The target was a bacterial SET domain-containing protein. Its site centred on a strand carrying Val52, Leu53 and Trp54, surrounded by loops offering aromatic residues (Tyr40, Tyr51, Phe56, Tyr105) and the charged pair Arg47 and Asp48.

Target sequence: MAKKQHSKLGSRVYKAASTIHGVGLFAKQAISEGEYIGTYEGPKAKRDGTYVLWVFEEGKEPVGRSGRNLLRYLNHQDEGNAEFDGFDLYALRDIEPDEEITFDYGGWEEE

Starting nanobody: QVQLVESGGALVQPGGSLRLSCAASGFTISGYTMRWYRQAPGKEREWVAGIILVYDFISYEDSVKGRFTISRDDARNTVYLQMNSLKPEDTAVYYCAKSYYYDFNDGALYWGQGTQVTVSS

A model of the two together, with the target as the first chain:
Amino acid sequence: MAKKQHSKLGSRVYKAASTIHGVGLFAKQAISEGEYIGTYEGPKAKRDGTYVLWVFEEGKEPVGRSGRNLLRYLNHQDEGNAEFDGFDLYALRDIEPDEEITFDYGGWEEE
Amino acid sequence: QVQLVESGGALVQPGGSLRLSCAASGFTISGYTMRWYRQAPGKEREWVAGIILVYDFISYEDSVKGRFTISRDDARNTVYLQMNSLKPEDTAVYYCAKSYYYDFNDGALYWGQGTQVTVSS
């Protein structure tokens, strides 16, 4: 069982200029496939907007968070190296130190 | 290639209505988030309304809620912004934007060229 409690997010990731878009989020050290990276934290959102991540669950009202932590700097990449499960981010494959962490924001027809 | 073409902007009196259209080509809108932004002279571009098409989830900026309605026509690959009870402060160039489901860094993937809306006596 992988524990959700890890080192403080800022000890594991950092923001920097991205070759993909603007500012991106990068690994400080290696992250293993399937490893919990962090949780998208912030106040509950009332409406869509910049840095709002929405979670849609069958039969429930959508829940959004207006991101306040480093995960707000995640960039999009088709077949990105990380994925959200709700608000929790997990590595989809091994991520090297200083590799940009990305997830696939959209362009999907099913969840 | 991806194109977004806004249309429907005009000069209108306060209290009037307009319907803006955003015709998309080069991609299918249903897989993305489509958003309307506006920019008044001398001001920063601001978000107005958005639709996450895969979930049919719509939200509005507070000052337009109840007056503006975003909608979609998948067959025409078009989104609309119906604007009612227009006020002089709604005067701006209106932009349609293609975004991913998650909006980071004001980072629309593509912008249209805009359509001018002027609300004036």
């Amino acid at each position: 069982m992988a524990k959700k409690q890890h080192s403080k997010l800022g000890s594991r990731v950092y923001k920097a200029a991205s070759t993909i878009h603007g500012v991106g989020l990068f690994a400080k050290q290696a992250i293993s496939e399937g490893e919990y990276i962090g949780t998208y934290e912030g106040p509950k959102a009332k409406r869509d907007g910049t840095y709002v991540l929405w979670v849609f669950e069958e039969g429930k009202e959508p829940v959004g968070r207006s991101g306040r932590n480093l995960l707000r700097y995640l960039n999009h990449q088709d077949e990105g190296n990380a994925e959200f499960d709700g608000f929790d981010l997990y590595a989809l494959r091994d991520i090297e130190p200083d590799e940009e962490i990305t997830f696939d924001y959209g362009g999907w027809e099913e969840e | 290639q991806v194109q977004l073409v806004e249309s429907g902007g005009a000069l209108v009196q306060p209290g009037g209505s307009l319907r803006l259209s955003c015709a998309a080509s080069g991609f299918t809108i249903s897989g993305y988030t489509m958003r309307w932004y506006r920019q008044a002279p001398g001001k920063e571009r601001e978000w107005v309304a958005g639709i996450i098409l895969v979930y049919d989830f719509i939200s509005y900026e507070d000052s337009v809620k109840g007056r503006f309605t975003i909608s979609r026509d998948d067959a025409r690959n078009t989104v609309y912004l119906q604007m009612n009870s227009l006020k002089p402060e709604d005067t701006a160039v209106y932009y349609c934007a293609k975004s991913y489901y998650y909006d980071f860094n004001d980072g629309a993937l593509y912008w249209g060229q805009g359509t001018q809306v002027t609300v004036s006596s």

Numbering ran sequentially along each chain rather than following an antibody scheme. All structures and binding outcomes here were computed, and none was measured.

## Variant 1: G107T

Binder Gly107, in CDR3, had no steady contact with the target. Adding G107T was predicted to leave binding about the same. The threonine could not be placed reliably, but a position outside the interface plausibly had room for it. The starting design remained the current lead.

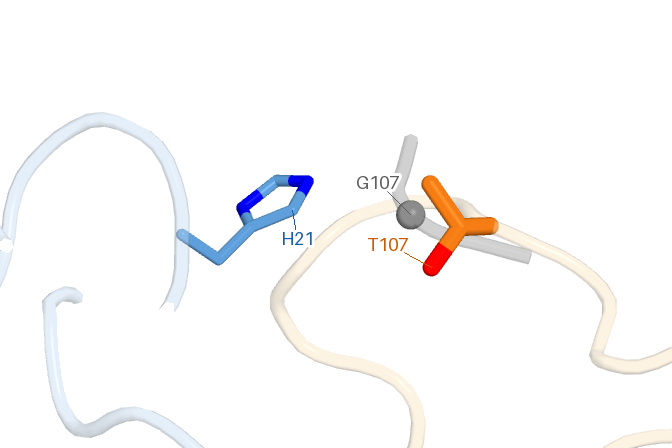
G107T near target His21, with the old residue gray, the new one orange and the target blue. In every panel, a dashed line is a polar contact in that particular model; the text counts only contacts that most of the models share.

## Variant 2: Y100H and F104T

In CDR3, Tyr100 hydrogen-bonded to target His76 and rested against His76, Tyr105 and Gly106, while binder Phe104 touched target His21 and Tyr105. The pair amounted to a predicted downgrade and was dropped. No dependable structure emerged, though both changes reduced aromatic surface, and either might have loosened the packing.

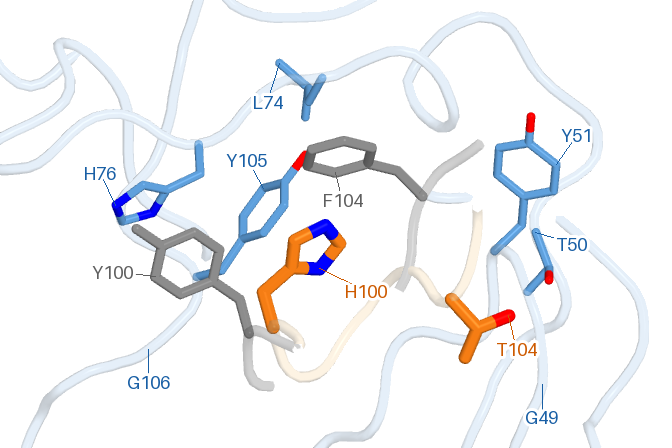
Y100H and F104T overlaid on the earlier pose, near target Tyr51, His76 and Tyr105.

## Variant 3: G31W and S59H

Gly31 in CDR1 shared a backbone hydrogen bond with target Gly107, and Ser59 in CDR2 grazed target Arg47 and Asp48. With these changes, affinity was expected to decrease, so neither was kept. The new contacts were uncertain, but either larger side chain could have crowded the interface.

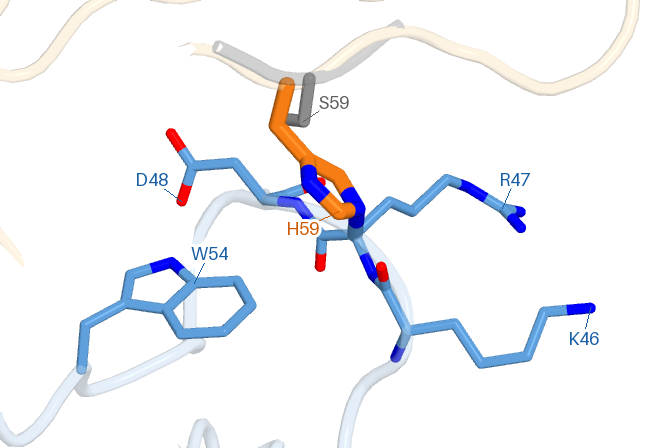
S59H near target Arg47, Asp48 and Trp54.

## Variant 4: Y100K

Lysine replaced binder Tyr100, the ring lying against target His76, Tyr105 and Gly106. Compared with the current lead, modelled binding was judged worse, and the change was discarded. Its geometry was unresolved, but a flexible, charged chain probably substituted poorly for a flat ring.

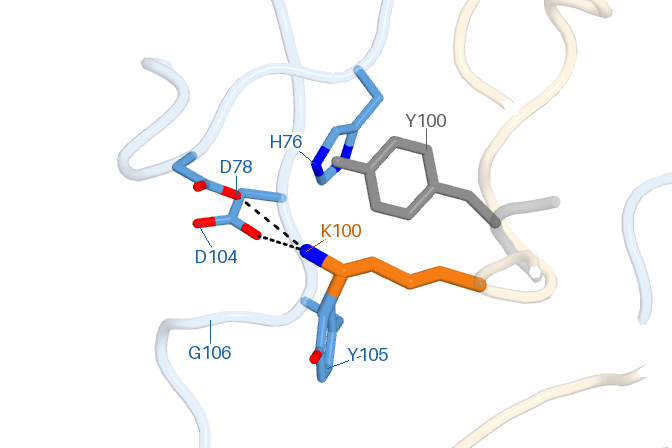
Y100K near target His76, Asp78 and Tyr105.

## Variant 5: F104A and N105D

Binder Phe104 contacted target His21 and Tyr105, and its CDR3 neighbour Asn105 hydrogen-bonded to target Tyr51. Adding both changes was predicted to weaken binding, and the current lead stood. Without a trustworthy structure, the effects of removing a ring and introducing a negative charge could not be separated.

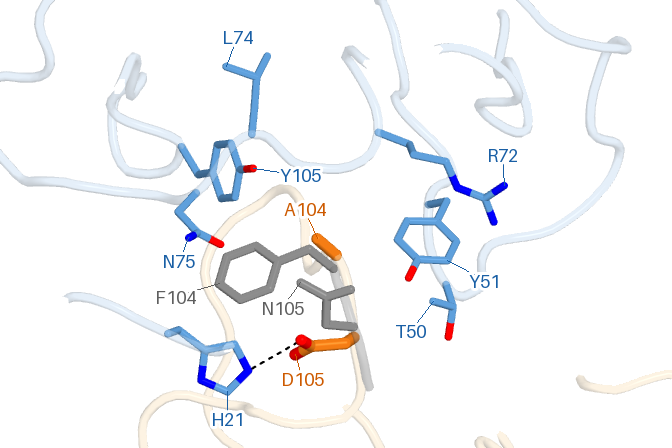
F104A and N105D near target His21, Tyr51 and Tyr105.

## Variant 6: I52R and Y101F

Ile52 in CDR2 sat against target Trp54 and Phe56. Tyr101 in CDR3 touched target Leu53, Trp54 and Tyr105 and hydrogen-bonded to the Trp54 backbone. This was a computed downgrade and was set aside. The binding mode was unclear, but a charge against aromatic rings or the missing hydroxyl could have been responsible.

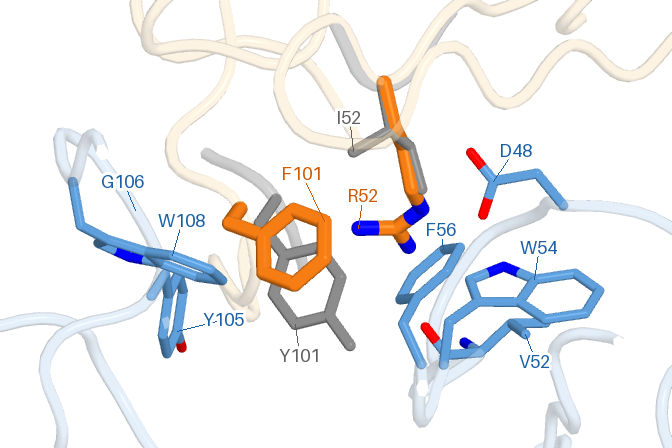
I52R and Y101F overlaid on the earlier pose, near target Trp54, Phe56 and Tyr105.

## Variant 7: Y100K and D103R

Binder Tyr100 engaged target His76, while binder Asp103 touched target Thr50 and paired backbones with target Tyr51. With both made positive, predicted affinity fell, and the pair was dropped. No contacts could be assigned. Y100K had already been unfavourable alone, so the arginine's contribution remained unknown.

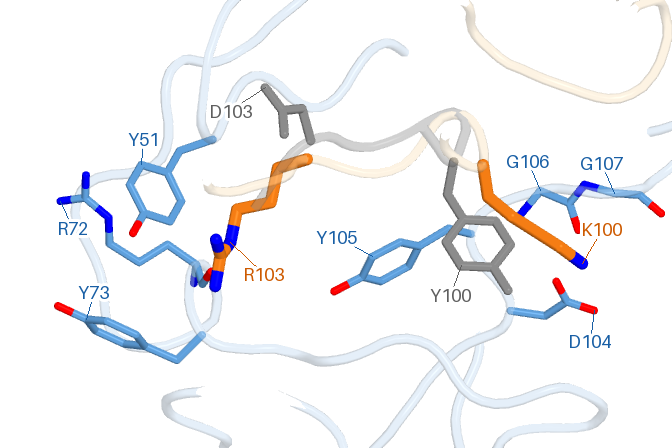
Y100K and D103R overlaid on the earlier pose, near target Tyr51, Arg72 and Tyr105.

## Variant 8: Y100A

Alanine removed the binder ring that met target His76, Tyr105 and Gly106. Computed binding was judged worse than the current lead's, so tyrosine stayed. Although the complex was poorly defined, this suggested that lysine's earlier cost came at least partly from losing tyrosine.

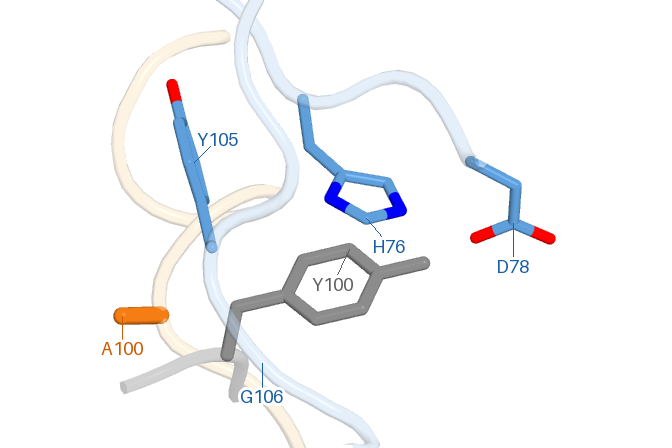
Y100A overlaid on the earlier pose, near target His76, Tyr105 and Gly106.

## Variant 9: Y55N and F57H

In CDR2, Tyr55 leaned on target Phe56, and Phe57 covered target Trp54, Phe56 and Pro62. Together the changes were predicted to weaken binding and were not retained. No reliable arrangement was found, but smaller, more polar residues probably matched this hydrophobic patch less well.

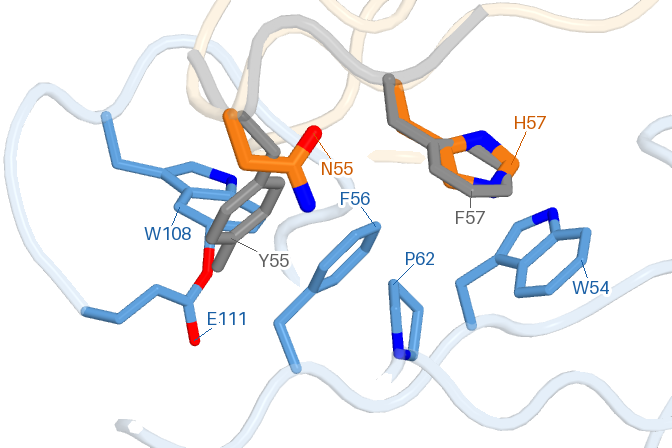
Y55N and F57H overlaid on the earlier pose, near target Trp54, Phe56 and Pro62.

## Variant 10: Y55Q and D103S

Binder Tyr55 touched target Phe56, and binder Asp103 met target Thr50 and the Tyr51 backbone. The pair was roughly neutral for predicted binding, leaving the current lead in place. Gln55 still reached target Phe56, and Ser103 kept the backbone hydrogen bond. Packing against target Thr50 disappeared, as did that between binder Tyr101 and target Leu53. Neither original side chain therefore seemed essential.

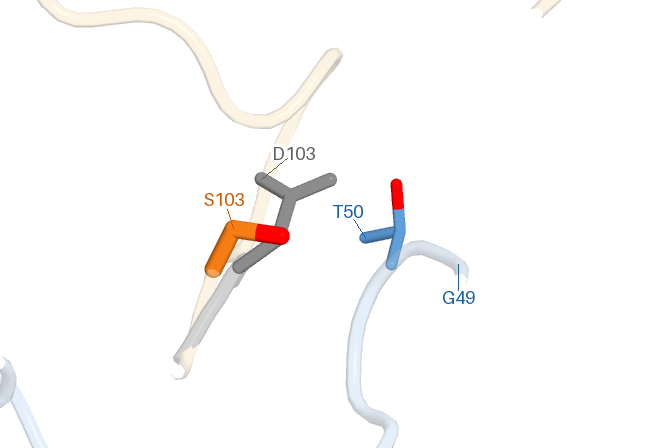
D103S near target Gly49 and Thr50.

## Variant 11: I52Y and Y100W

Binder Ile52 lay against target Trp54 and Phe56, and binder Tyr100 against target His76, Tyr105 and Gly106. With both enlarged, affinity was expected to drop, and neither change was kept. Their placement was uncertain, although tryptophan may have fitted poorly where tyrosine had hydrogen-bonded.

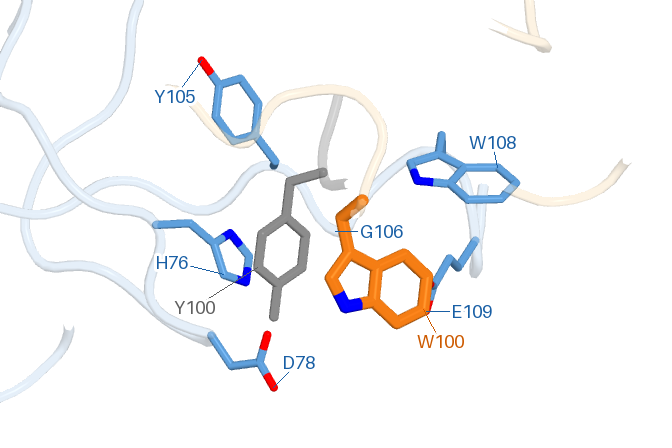
Y100W near target His76, Tyr105 and Trp108.

## Variant 12: G31D and F57H

Binder Gly31 bonded to the backbone of target Gly107, while binder Phe57 contacted target Trp54, Phe56 and Pro62. Modelled binding was judged worse than in the current lead, which was retained. No firm structure explained why. Each position had now appeared in two unfavourable pairs, but neither had been changed alone.

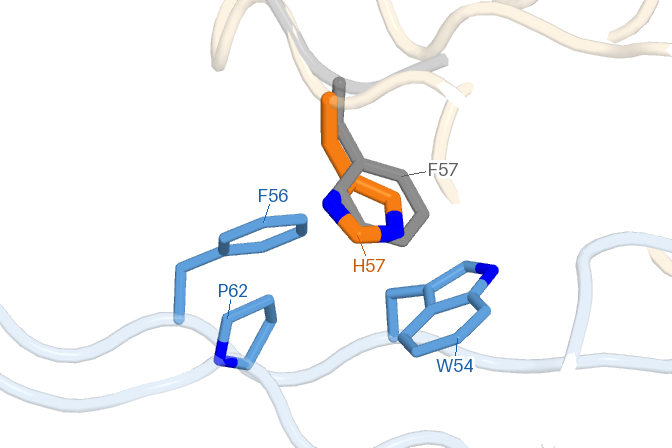
F57H near target Trp54, Phe56 and Pro62.

## Variant 13: F104A

Binder Phe104, which touched target His21 and Tyr105, was trimmed to alanine. This change was predicted to make binding far tighter, and the variant became the current lead.

Ala104 nestled against target Tyr51 and Tyr105, with a backbone hydrogen bond to Tyr51. Binder Asn105 gained a hydrogen bond to target His21, while binder Asp103 stopped packing against target Thr50. The bulky ring had probably prevented CDR3 from settling closely. The result also implicated N105D in the decline of variant 5.

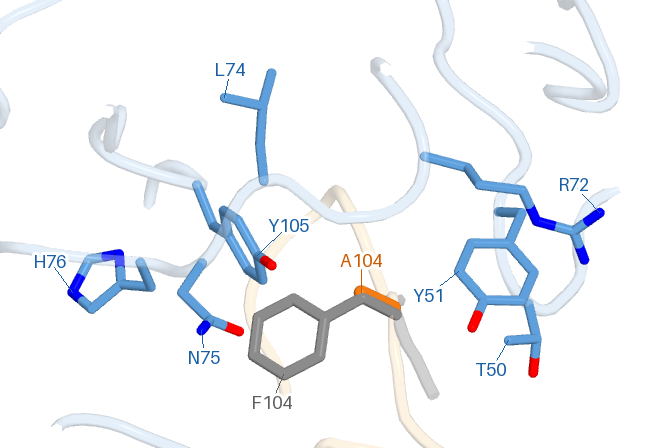
F104A near target Tyr51, Arg72 and Tyr105.

## Variant 14: I52W and D103T

In the current lead, Ile52 touched target Phe56, and binder Asp103 hydrogen-bonded to target Thr50 and the Tyr51 backbone. The pair was a predicted upgrade and was carried forward.

Trp52 spanned target Asp48, Trp54 and Phe56, while Thr103 kept only the backbone bond. Target Arg47 gained packing from binder Asp62 and lost it from binder Ser59, and binder Tyr101 lost contact with target Tyr105. Broader coverage by tryptophan or threonine's preference for an extended backbone might have helped, but neither was isolated.

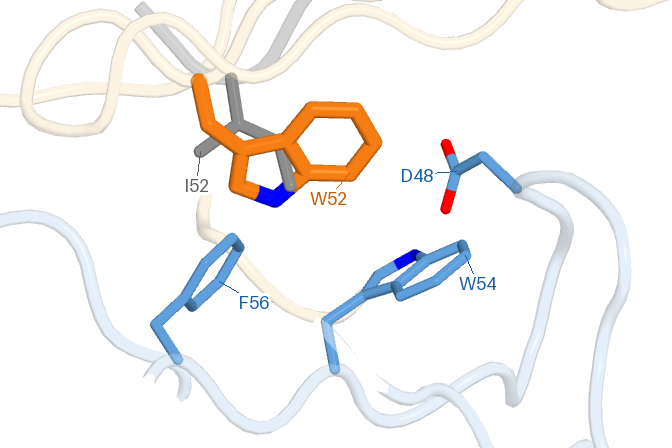
I52W near target Asp48, Trp54 and Phe56.

## Variant 15: F57Y and Y100K

Binder Phe57 still covered target Trp54, Phe56 and Pro62, and binder Tyr100 still hydrogen-bonded to target His76. With these changes, predicted affinity fell sharply, and both were rejected. No credible complex was obtained. Losing Tyr100 probably contributed again, though the added hydroxyl at position 57 could also have mattered.

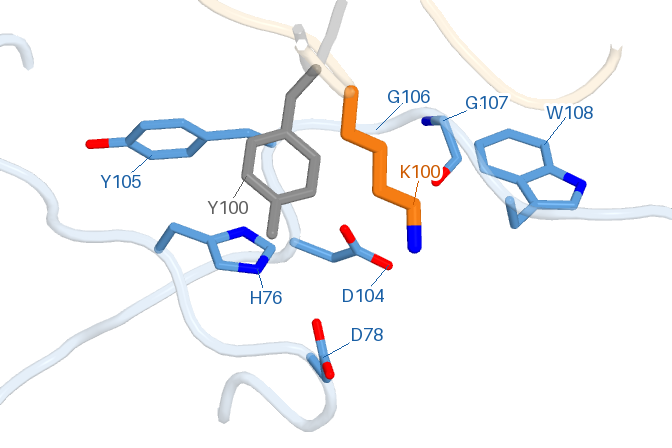
Y100K overlaid on the earlier pose, near target His76, Tyr105 and Gly106.

## Variant 16: Y101M

Binder Tyr101 now rested on target Gly106 and Trp108, sharing a backbone hydrogen bond with Gly106. Computed binding with methionine was judged about equivalent, so the current lead stayed. Met101 touched target Phe56, Trp108 and Glu109, while binder Tyr55 gained packing and a hydrogen bond with target Trp108. The new contacts apparently balanced those lost.

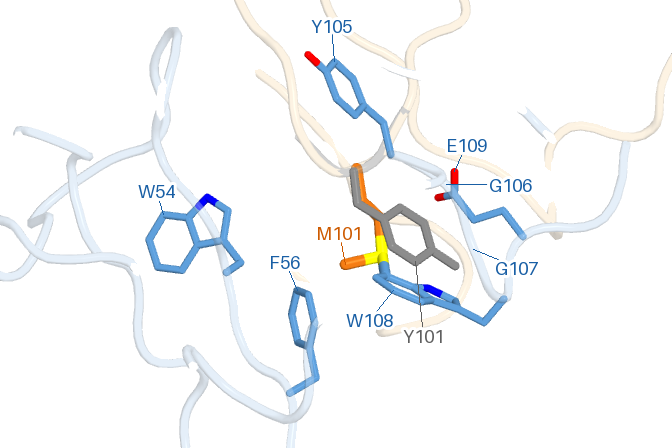
Y101M near target Phe56, Trp108 and Glu109.

## Variant 17: F57I and Y102E

Binder Phe57 lay on target Trp54, Phe56 and Pro62. Tyr102 in CDR3 sat among target Tyr40, Tyr51, Val52, Leu53, Phe103 and Tyr105, hydrogen-bonding to Tyr40 and the Tyr105 backbone. Adding both changes was predicted to make binding far weaker, and they were discarded. The new contacts were unresolved. Putting a carboxylate into that largely hydrophobic pocket seemed the likelier cause, although F57I could have contributed.

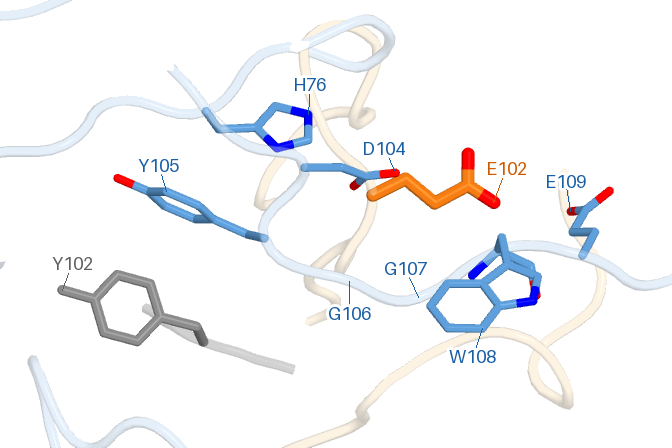
Y102E overlaid on the earlier pose, near target His76, Tyr105 and Trp108.

## Variant 18: W52I and Y101M

Binder Trp52, lying across target Asp48, Trp54 and Phe56, returned to isoleucine. Binder Tyr101, against target Gly106 and Trp108, became methionine. The combination was a computed upgrade and became the current lead.

Ile52 kept contact with target Trp54 and Phe56. Met101 reached target Phe56, Trp108 and Glu109, with a backbone hydrogen bond to Glu109, while binder Asp62 lost its packing against target Arg47. Since Y101M had been neutral alongside Trp52, the positions may have been coupled: both touched target Phe56, and the smaller isoleucine perhaps let methionine settle better.

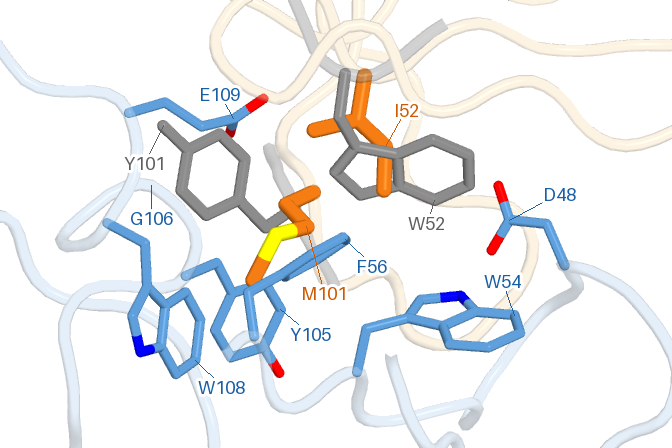
W52I and Y101M near target Trp54, Phe56, Trp108 and Glu109.

## The final design and the target's preferences

Variant 18 was the best overall. It differed from the start by Y101M, D103T and F104A and was predicted to bind far better.

Final sequence: QVQLVESGGALVQPGGSLRLSCAASGFTISGYTMRWYRQAPGKEREWVAGIILVYDFISYEDSVKGRFTISRDDARNTVYLQMNSLKPEDTAVYYCAKSYMYTANDGALYWGQGTQVTVSS

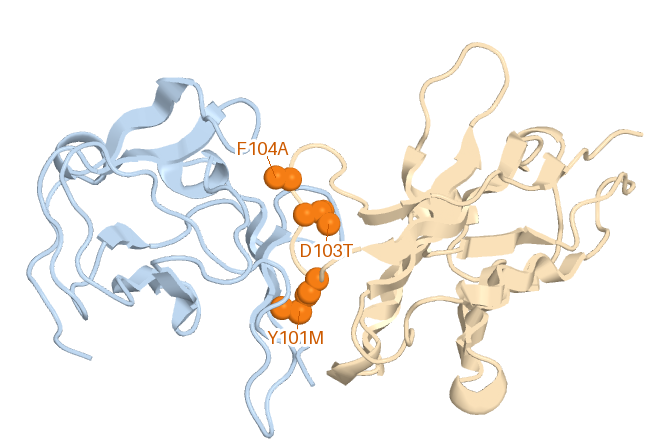
The final complex, with the target pale blue, the binder pale orange and side chains differing from the start as orange spheres.

The predictions favoured a CDR3 anchored by two tyrosines: Tyr100 against target His76, and Tyr102 in the pocket by target Tyr40. Alanine was strongly preferred to phenylalanine at binder position 104. Position 103 accepted small polar residues that preserved backbone pairing with target Tyr51.

Around target Trp54 and Phe56, the models favoured hydrophobic binder residues: Phe57, and Ile52 combined with Met101. Salt bridges from binder Arg35 to target Asp48 and from binder Asp62 to target Arg47 were present in both the starting and final designs, though never tested.

The predictions argued most directly against replacing binder Tyr100 or keeping a bulky ring at position 104. More tentatively, paired changes cautioned against negative charge at binder positions 102 and 105, and against replacing binder Gly31 or Phe57.